# Designing an antibody against an AlpA family transcriptional regulator

The target is an AlpA family transcriptional regulator from the Rhizobium/Agrobacterium group.

Target sequence: MIFNDPVGFYTAREVCRITTLSRRSLYRYLDKGRFPYPVEFSKRRKVWWIPDVHQWIRDQLGKPRR

Starting antibody Fv, with heavy (HC) and light (LC) chains each numbered sequentially: VH: QVQLVQSGPEVKKPGASVKVSCKASGYTLTNSVISWVRQAPGQGLEWLGWIVFDYGTTNYAQKFQGRVTMTTDTSTSTASMELRSLRSDDTAVYYCARIIVFIAETPIPERTIALDPWGQGTLVTVSS VL: DIQMTQSPVSLSASVGDRVTITCRASQSISNYLNWYQQKPGRAPKLLIYYASNLHTGGPSRFSGRGSETEFSLTISSLQPEDFATYYCQQVYSPRLTFGQGTKLEIK

The two are predicted to dock like this:
């Protein structure tokens, strides 16, 4: 675990780890509006509110399969 | 052991601005997110916004958009909020509080957010 | 923003009473609700996080229940030090909001 993560947020690396999404899939989901929007800390640094990510995970577990 | 120590009380006239500071004692605010909350006399808690200490990124409550500015100074481990165009109903105790993360006890491991610790509060009085 | 509505606004109770305070959210917030206790002249103090988890050092007579939109805080046997104002807070959204508070007074 990297100490550089702002307390209260996940980085893209951590999001990928806990959701099991590849980085490409994460950004594809974002482009389609299927993942919570990040907070941009800088031009190249996106972070996600921790409750948003866990709620997304919970929502996937409850959804019918396609 | 993190303590948040706030600046002293302020008396202001309507139309003025006030700046309240919040400093970590015996600890740095590295990686911290600082939330600001106010409480008018005899009233409830009202969230103003938060600031990411290291990046300066902010999220303001809609009510205070355009009137509040939050800043940080990493060299002094200090977060500040400035409220402009003061009115008498801005009279309140202003608190800073650190966002903290807990691991919730659930079948699926989750993390959640709370405010802990809180600063001692700063009374701002706005009167003519 | 998510509105949090507490009831009652105030209540009077005696030492030893069982007290329940409620909090309703304007939309589902899962379990992302905290409770704070505030005594006069002091900063709020975290009591319960994630709807039902008692913060370290909190007395076991405090319990939280609920999910989604309806939440409650129960004190099983009221003690003299429990007379305070209690606030719920949602953290589902990064735009945090508090309930209006419930003042618990000595009868």
């Amino acid at each position: 675990m990297i100490f550089n993560d702002p307390v209260g947020f996940y980085t893209a690396r951590e999001v990928c780890r806990i959701t099991t999404l590849s980085r490409r899939s994460l950004y594809r989901y974002l482009d389609k509006g299927r993942f919570p929007y990040p907070v941009e800390f800088s031009k190249r640094r996106k972070v996600w509110w921790i409750p948003d990510v866990h709620q997304w995970i919970r929502d996937q577990l409850g959804k019918p399969r396609r | 052991q993190v303590q948040l120590v706030q600046s002293g009380p302020e008396v202001k006239k309507p139309g003025a601005s006030v700046k309240v500071s919040c400093k970590a004692s015996g600890y740095t605010l590295t990686n911290s997110v600082i939330s600001w909350v106010r409480q008018a006399p005899g009233q409830g808690l009202e969230w103003l916004g938060w600031i990411v200490f290291d990046y300066g990124t902010t999220n303001y409550a809609q009510k205070f958009q355009g009137r509040v500015t939050m800043t940080t100074d990493t060299s002094t481990s200090t977060a500040s909020m400035e409220l402009r165009s003061l009115r008498s109903d801005d009279t309140a105790v202003y608190y800073c509080a650190r966002i903290i993360v807990f691991i919730a006890e659930t079948p699926i491991p989750e993390r959640t957010i709370a405010l802990d610790p809180w600063g001692q509060g700063t009374l701002v009085t706005v009167s003519s | 923003d998510i509105q949090m509505t507490q009831s009652p606004v105030s209540l009077s109770a005696s030492v030893g009473d069982r007290v329940t305070i409620t909090c309703r959210a304007s939309q589902s917030i899962s379990n992302y609700l905290n409770w704070y206790q505030q005594k006069p002249g002091r900063a709020p103090k975290l009591l319960i996080y994630y709807a039902s988890n008692l913060h370290t050092g909190g007395p076991s007579r405090f319990s939280g229940r609920g999910s989604e939109t309806e939440f409650s805080l129960t004190i099983s046997s009221l003690q003299p030090e429990d007379f305070a104002t209690y606030y719920c807070q949602q953290v589902y959204s990064p735009r945090l909001t508090f309930g209006q508070g419930t003042k618990l007074e000595i009868k």

Every structure and binding effect described here is computed, not measured.

## 1. LC Pro94Met

What does LC Pro94Met do to predicted binding?

Result: It enhances it.

In the parent sequence, LC Pro94 in CDR-L3 rests against target Trp49. Methionine keeps that contact and also reaches target Val39. Its longer, flexible, nonpolar side chain probably covers more of this hydrophobic patch than the compact proline ring can. This mutant becomes the parent sequence.

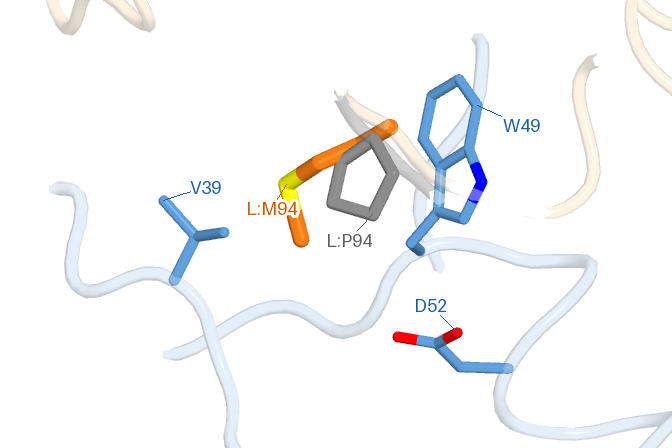
LC Pro94Met beside target Val39, Trp49 and Asp52, with the old side chain in gray, the new one in orange and target residues in blue. Each close-up shows one of several predicted models, with close polar atoms joined by dashes; the discussion ignores those that don't recur across predictions.

## 2. HC Ile99Leu

What is the verdict on HC Ile99Leu?

Result: Neutral, in the prediction.

HC Ile99 in CDR-H3 also lies against target Trp49, and leucine does the same, although HC Val33 loses its contact with target Phe9. The two isomers are equally large and similarly hydrophobic, so the position of the branch seems to matter little here. The parent sequence keeps isoleucine.

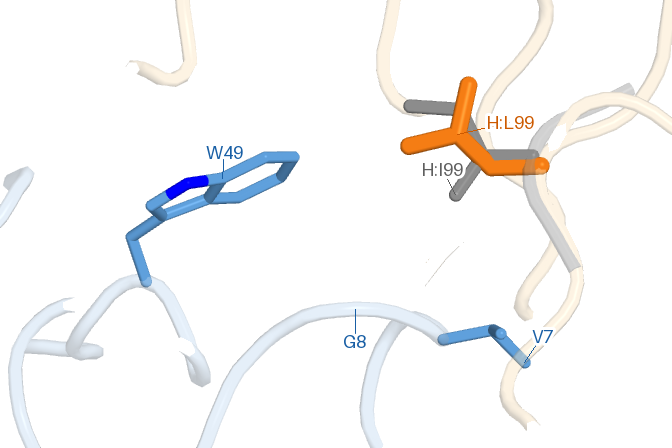
HC Ile99Leu with target Val7, Gly8 and Trp49.

## 3. HC Arg111Ile

If the parent sequence acquires HC Arg111Ile, which way does binding move?

Result: Sharply downward, the model predicts.

HC Arg111 in CDR-H3 touches target Tyr10 and Ile50 and makes a backbone hydrogen bond to target His54. It also sits near target Arg17, a like charge. Isoleucine removes that potential repulsion, yet the mutant cannot be placed on the target with confidence. One possibility is that a side chain branched so close to the backbone fits poorly in this part of the loop. Arginine stays for now.

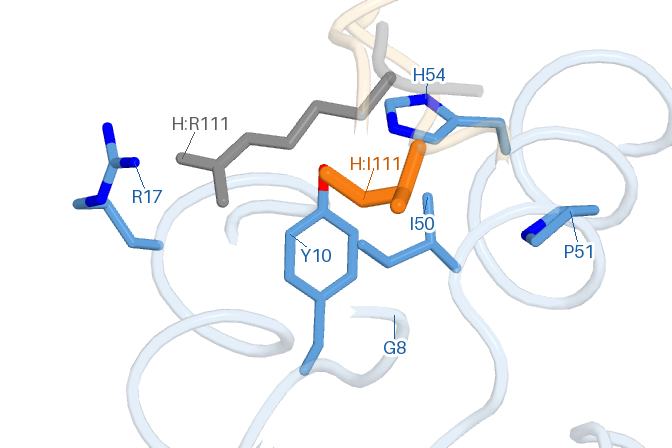
HC Arg111Ile laid onto the parent's pose, with target Tyr10, Arg17, Ile50 and His54 among the residues drawn.

## 4. HC Thr30Asp

With HC Thr30Asp in the antibody, is the complex more or less stable?

Result: About equally stable, as modelled.

Neither threonine nor aspartate at this CDR-H1 position makes a lasting contact with the target. The new negative charge apparently has nothing to pair with and little to disturb. The mutation is not carried forward.

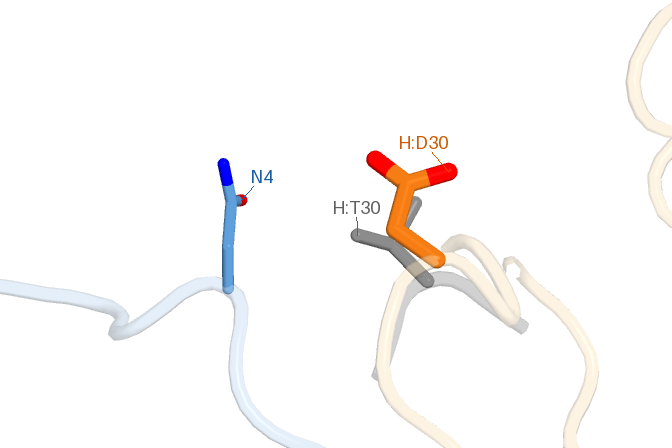
HC Thr30Asp with target Asn4.

## 5. LC Tyr50Ile

Should we expect LC Tyr50Ile to leave binding intact, or change it?

Result: Expect a change for the worse.

LC Tyr50 in CDR-L2 only grazes target Arg58. Isoleucine has no persistent target contact, while LC Ser30 picks up a hydrogen bond to target Gln55. Losing so faint a contact hardly explains the decline, though the aromatic ring may help position its neighbours. Tyrosine is retained.

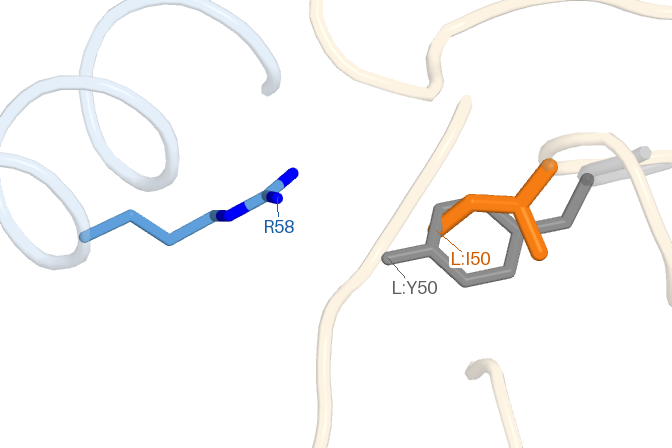
LC Tyr50Ile with target Arg58.

## 6. LC Ser30Asn

How does the LC Ser30Asn mutant bind compared with the parent sequence?

Result: Predicted binding is essentially unaltered.

LC Ser30 in CDR-L1 hydrogen-bonds to target Arg58. Asparagine, a somewhat larger polar residue, leans against the same arginine without that bond. Either the new contact compensates or the serine's bond contributes little. The parent sequence stays as it is.

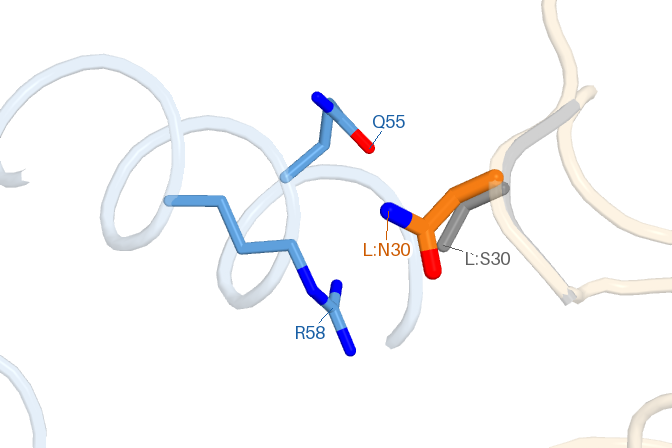
LC Ser30Asn with target Gln55 and Arg58.

## 7. LC Tyr32Gly

What is the verdict on LC Tyr32Gly?

Result: Detrimental to predicted binding.

LC Tyr32, also in CDR-L1, sits against target Pro51 and hydrogen-bonds to target Arg58. Tyrosine suits this spot because it combines a flat ring, a good partner for proline, with a polar hydroxyl. Glycine has no side chain and keeps neither interaction, which probably accounts for the loss. Tyrosine stays.

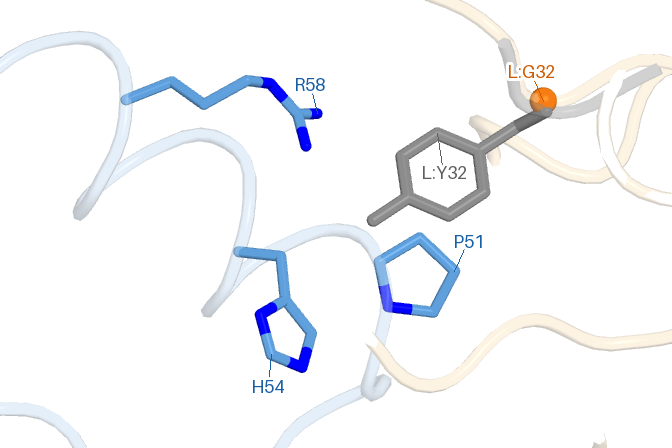
LC Tyr32Gly with target Pro51, His54 and Arg58.

## 8. HC Glu110Lys

Suppose we introduce HC Glu110Lys: where does binding go?

Result: Steeply down, according to the prediction.

HC Glu110 in CDR-H3 contacts target His54 and forms a salt bridge with target Arg58. With lysine, no reliable bound arrangement emerges. Charge reversal is the likely cause, since it replaces an attraction to the arginine with a repulsion. The parent sequence keeps glutamate.

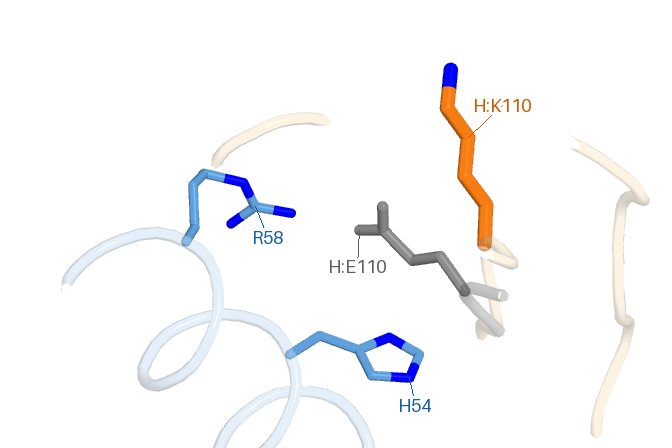
HC Glu110Lys with target His54 and Arg58.

## 9. HC Arg111Pro

Does HC Arg111Pro make the complex more or less stable?

Result: More stable, by computation.

Proline keeps the contact with target Ile50 and nestles against target His54. Arginine's contact with target Tyr10, its backbone hydrogen bond to His54 and its positive charge near target Arg17 all disappear. HC Val101 also loses touch with Ile50.

Relief of charge repulsion cannot be the whole explanation, because isoleucine removes the same charge and fares far worse. Proline's compact ring restricts the backbone, and it may hold CDR-H3 in a shape that suits this target helix. This mutant becomes the parent sequence, with LC Met94 still in place.

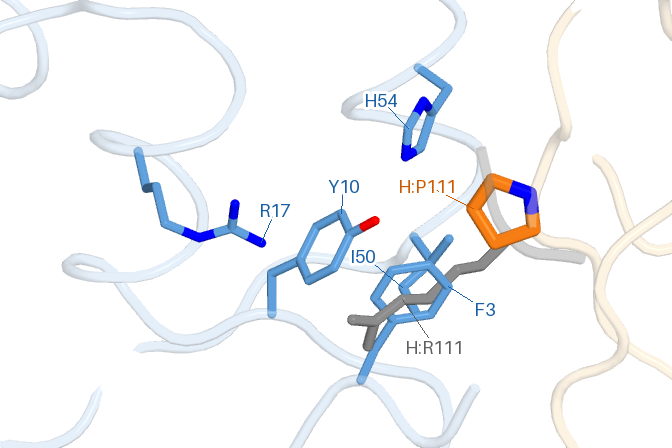
HC Arg111Pro with nearby target residues, including Tyr10, Arg17, Ile50 and His54.

## 10. LC Tyr32Asp

Will LC Tyr32Asp leave binding as it is, or change it?

Result: It is predicted to change it greatly, for the worse.

In principle, aspartate could pair with target Arg58, the tyrosine's hydrogen-bond partner. Instead, the model finds no convincing way to seat this mutant. Like glycine, aspartate lacks the ring that meets target Pro51. It may also be too short to reach the arginine, leaving a charge beside a nonpolar surface, which could explain the larger loss. Tyrosine is kept again.

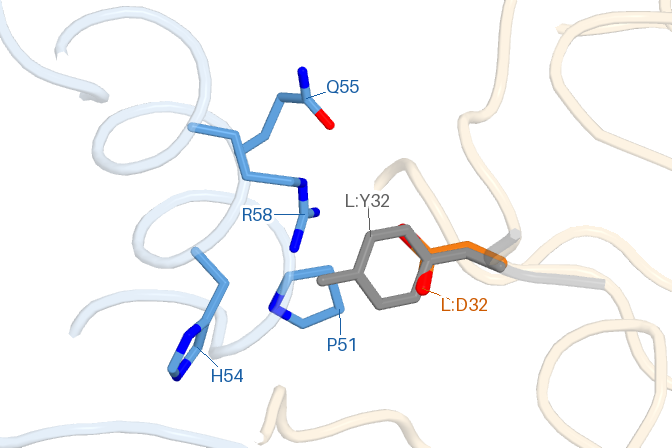
LC Tyr32Asp laid onto the parent's pose, with target Pro51, His54, Gln55 and Arg58.

## 11. HC Thr57Val

What is the consequence of HC Thr57Val for binding?

Result: Binding is predicted to improve.

HC Thr57 in CDR-H2 lies against target Phe41, and so does valine. The two side chains have nearly the same shape, but valine has a methyl group in place of the hydroxyl. With the partner unchanged, the gain plausibly comes from offering the aromatic ring a fully nonpolar surface. HC Val57 joins LC Met94 and HC Pro111 in the parent sequence.

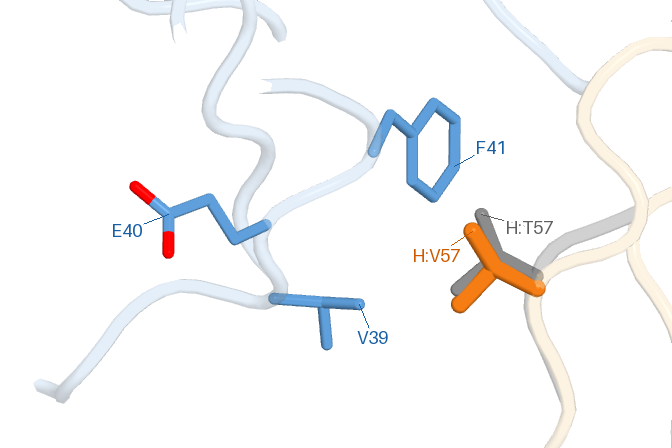
HC Thr57Val with target Val39, Glu40 and Phe41.

## 12. HC Thr112Ser

What is the verdict on HC Thr112Ser?

Result: Neutral, as computed.

HC Thr112 is in CDR-H3 but does not consistently touch the target, and neither does serine. Elsewhere, LC Tyr32 no longer presses against target Arg58, with no clear overall cost. The methyl group that serine lacks seems unimportant. The mutation is not adopted.

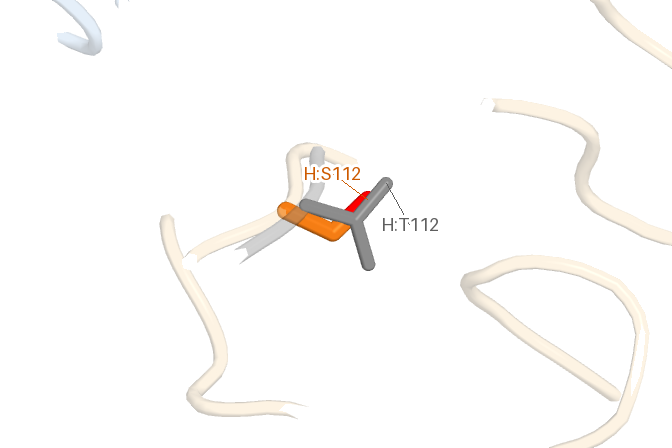
HC Thr112Ser, with no target residue close enough to be drawn.

## 13. HC Val33Trp

If the parent sequence takes on HC Val33Trp, which direction does binding move?

Result: Far downward, in the model.

HC Val33 in CDR-H1 makes a hydrophobic contact with target Phe9. Tryptophan is also hydrophobic but much larger, and the mutant has no dependable bound structure. The likeliest reading is that its double ring does not fit the space valine occupies. Valine remains.

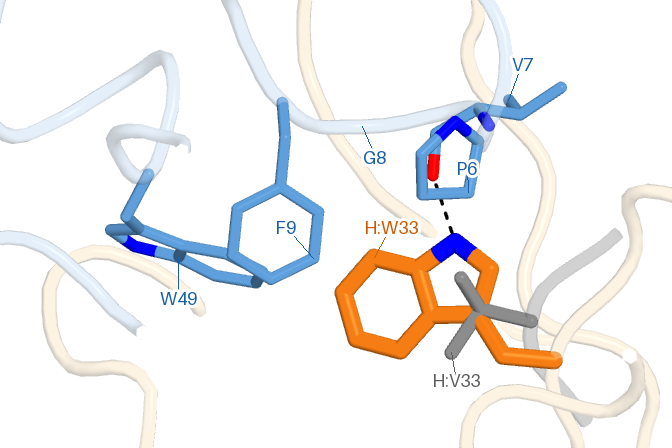
HC Val33Trp with target Pro6, Val7, Gly8, Phe9 and Trp49.

## 14. HC Glu110Leu

Is the complex more or less stable with HC Glu110Leu?

Result: Less stable, the prediction says.

Leucine contacts target His54 but cannot replace glutamate's salt bridge to target Arg58. LC Ser30 gains a hydrogen bond to Arg58, while LC Tyr32 loses both its hydrogen bond and its packing there. HC Tyr55 also stops packing against target Arg45.

Together with the lysine mutant, this suggests that charge matters at HC position 110: negative does best, neutral worse and positive far worse. Glutamate stays.

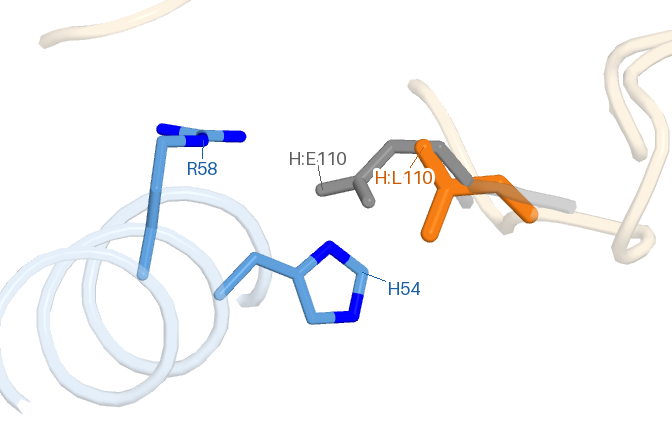
HC Glu110Leu with target His54 and Arg58.

## 15. HC Val33Tyr

Should we expect HC Val33Tyr to preserve binding, or alter it?

Result: Expect it to be much worse.

Tyrosine might seem a natural stacking partner for target Phe9, which valine touches. As with tryptophan, however, the model cannot settle on a bound arrangement. Both aromatic replacements point to a size limit at this position. The parent sequence keeps valine.

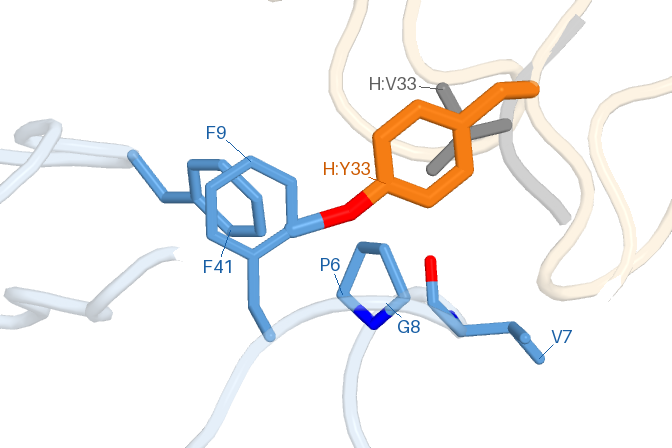
HC Val33Tyr with target Pro6, Val7, Gly8, Phe9 and Phe41.

## The best design

The best design carries LC Pro94Met, HC Arg111Pro and HC Thr57Val. It is predicted to bind far better than the starting antibody, and its interface is modelled with confidence.

Final sequence: VH: QVQLVQSGPEVKKPGASVKVSCKASGYTLTNSVISWVRQAPGQGLEWLGWIVFDYGVTNYAQKFQGRVTMTTDTSTSTASMELRSLRSDDTAVYYCARIIVFIAETPIPEPTIALDPWGQGTLVTVSS VL: DIQMTQSPVSLSASVGDRVTITCRASQSISNYLNWYQQKPGRAPKLLIYYASNLHTGGPSRFSGRGSETEFSLTISSLQPEDFATYYCQQVYSMRLTFGQGTKLEIK

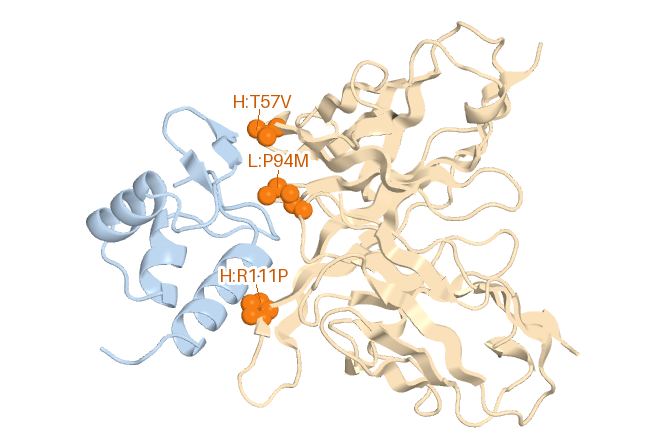
The whole final complex, with the target in pale blue, the antibody in pale orange and the side chains that differ from the start as orange spheres.

## What this target wants from a binder

The predictions favor nonpolar side chains around target Trp49, which is met by HC Ile99, HC Ile113, LC Met94 and LC Leu96, and held by backbone hydrogen bonds from LC Val91 and Tyr92. Methionine at LC 94 extends this patch to target Val39, and leucine serves about as well as isoleucine at HC 99.

Target Phe41 is covered by HC Val52, Tyr55 and Val57, with valine preferred to threonine at HC 57. Target Phe9 meets HC Trp50 and Val33, while HC Asn31 pairs backbone to backbone with target Val7. Of these, only HC 57 and 33 are tested by mutation.

Along the target helix from Ile50 to Arg58, the predictions favor proline at HC 111, a negative charge at HC 110 and tyrosine at LC 32. They also prefer tyrosine to isoleucine at LC 50. The conservative or peripheral changes tried at HC 30, HC 112 and LC 30 make little difference.

The changes to avoid, on these predictions, are bulky aromatics at HC 33, isoleucine at HC 111, loss of the ring at LC 32, and removal or especially reversal of the charge that HC Glu110 offers target Arg58.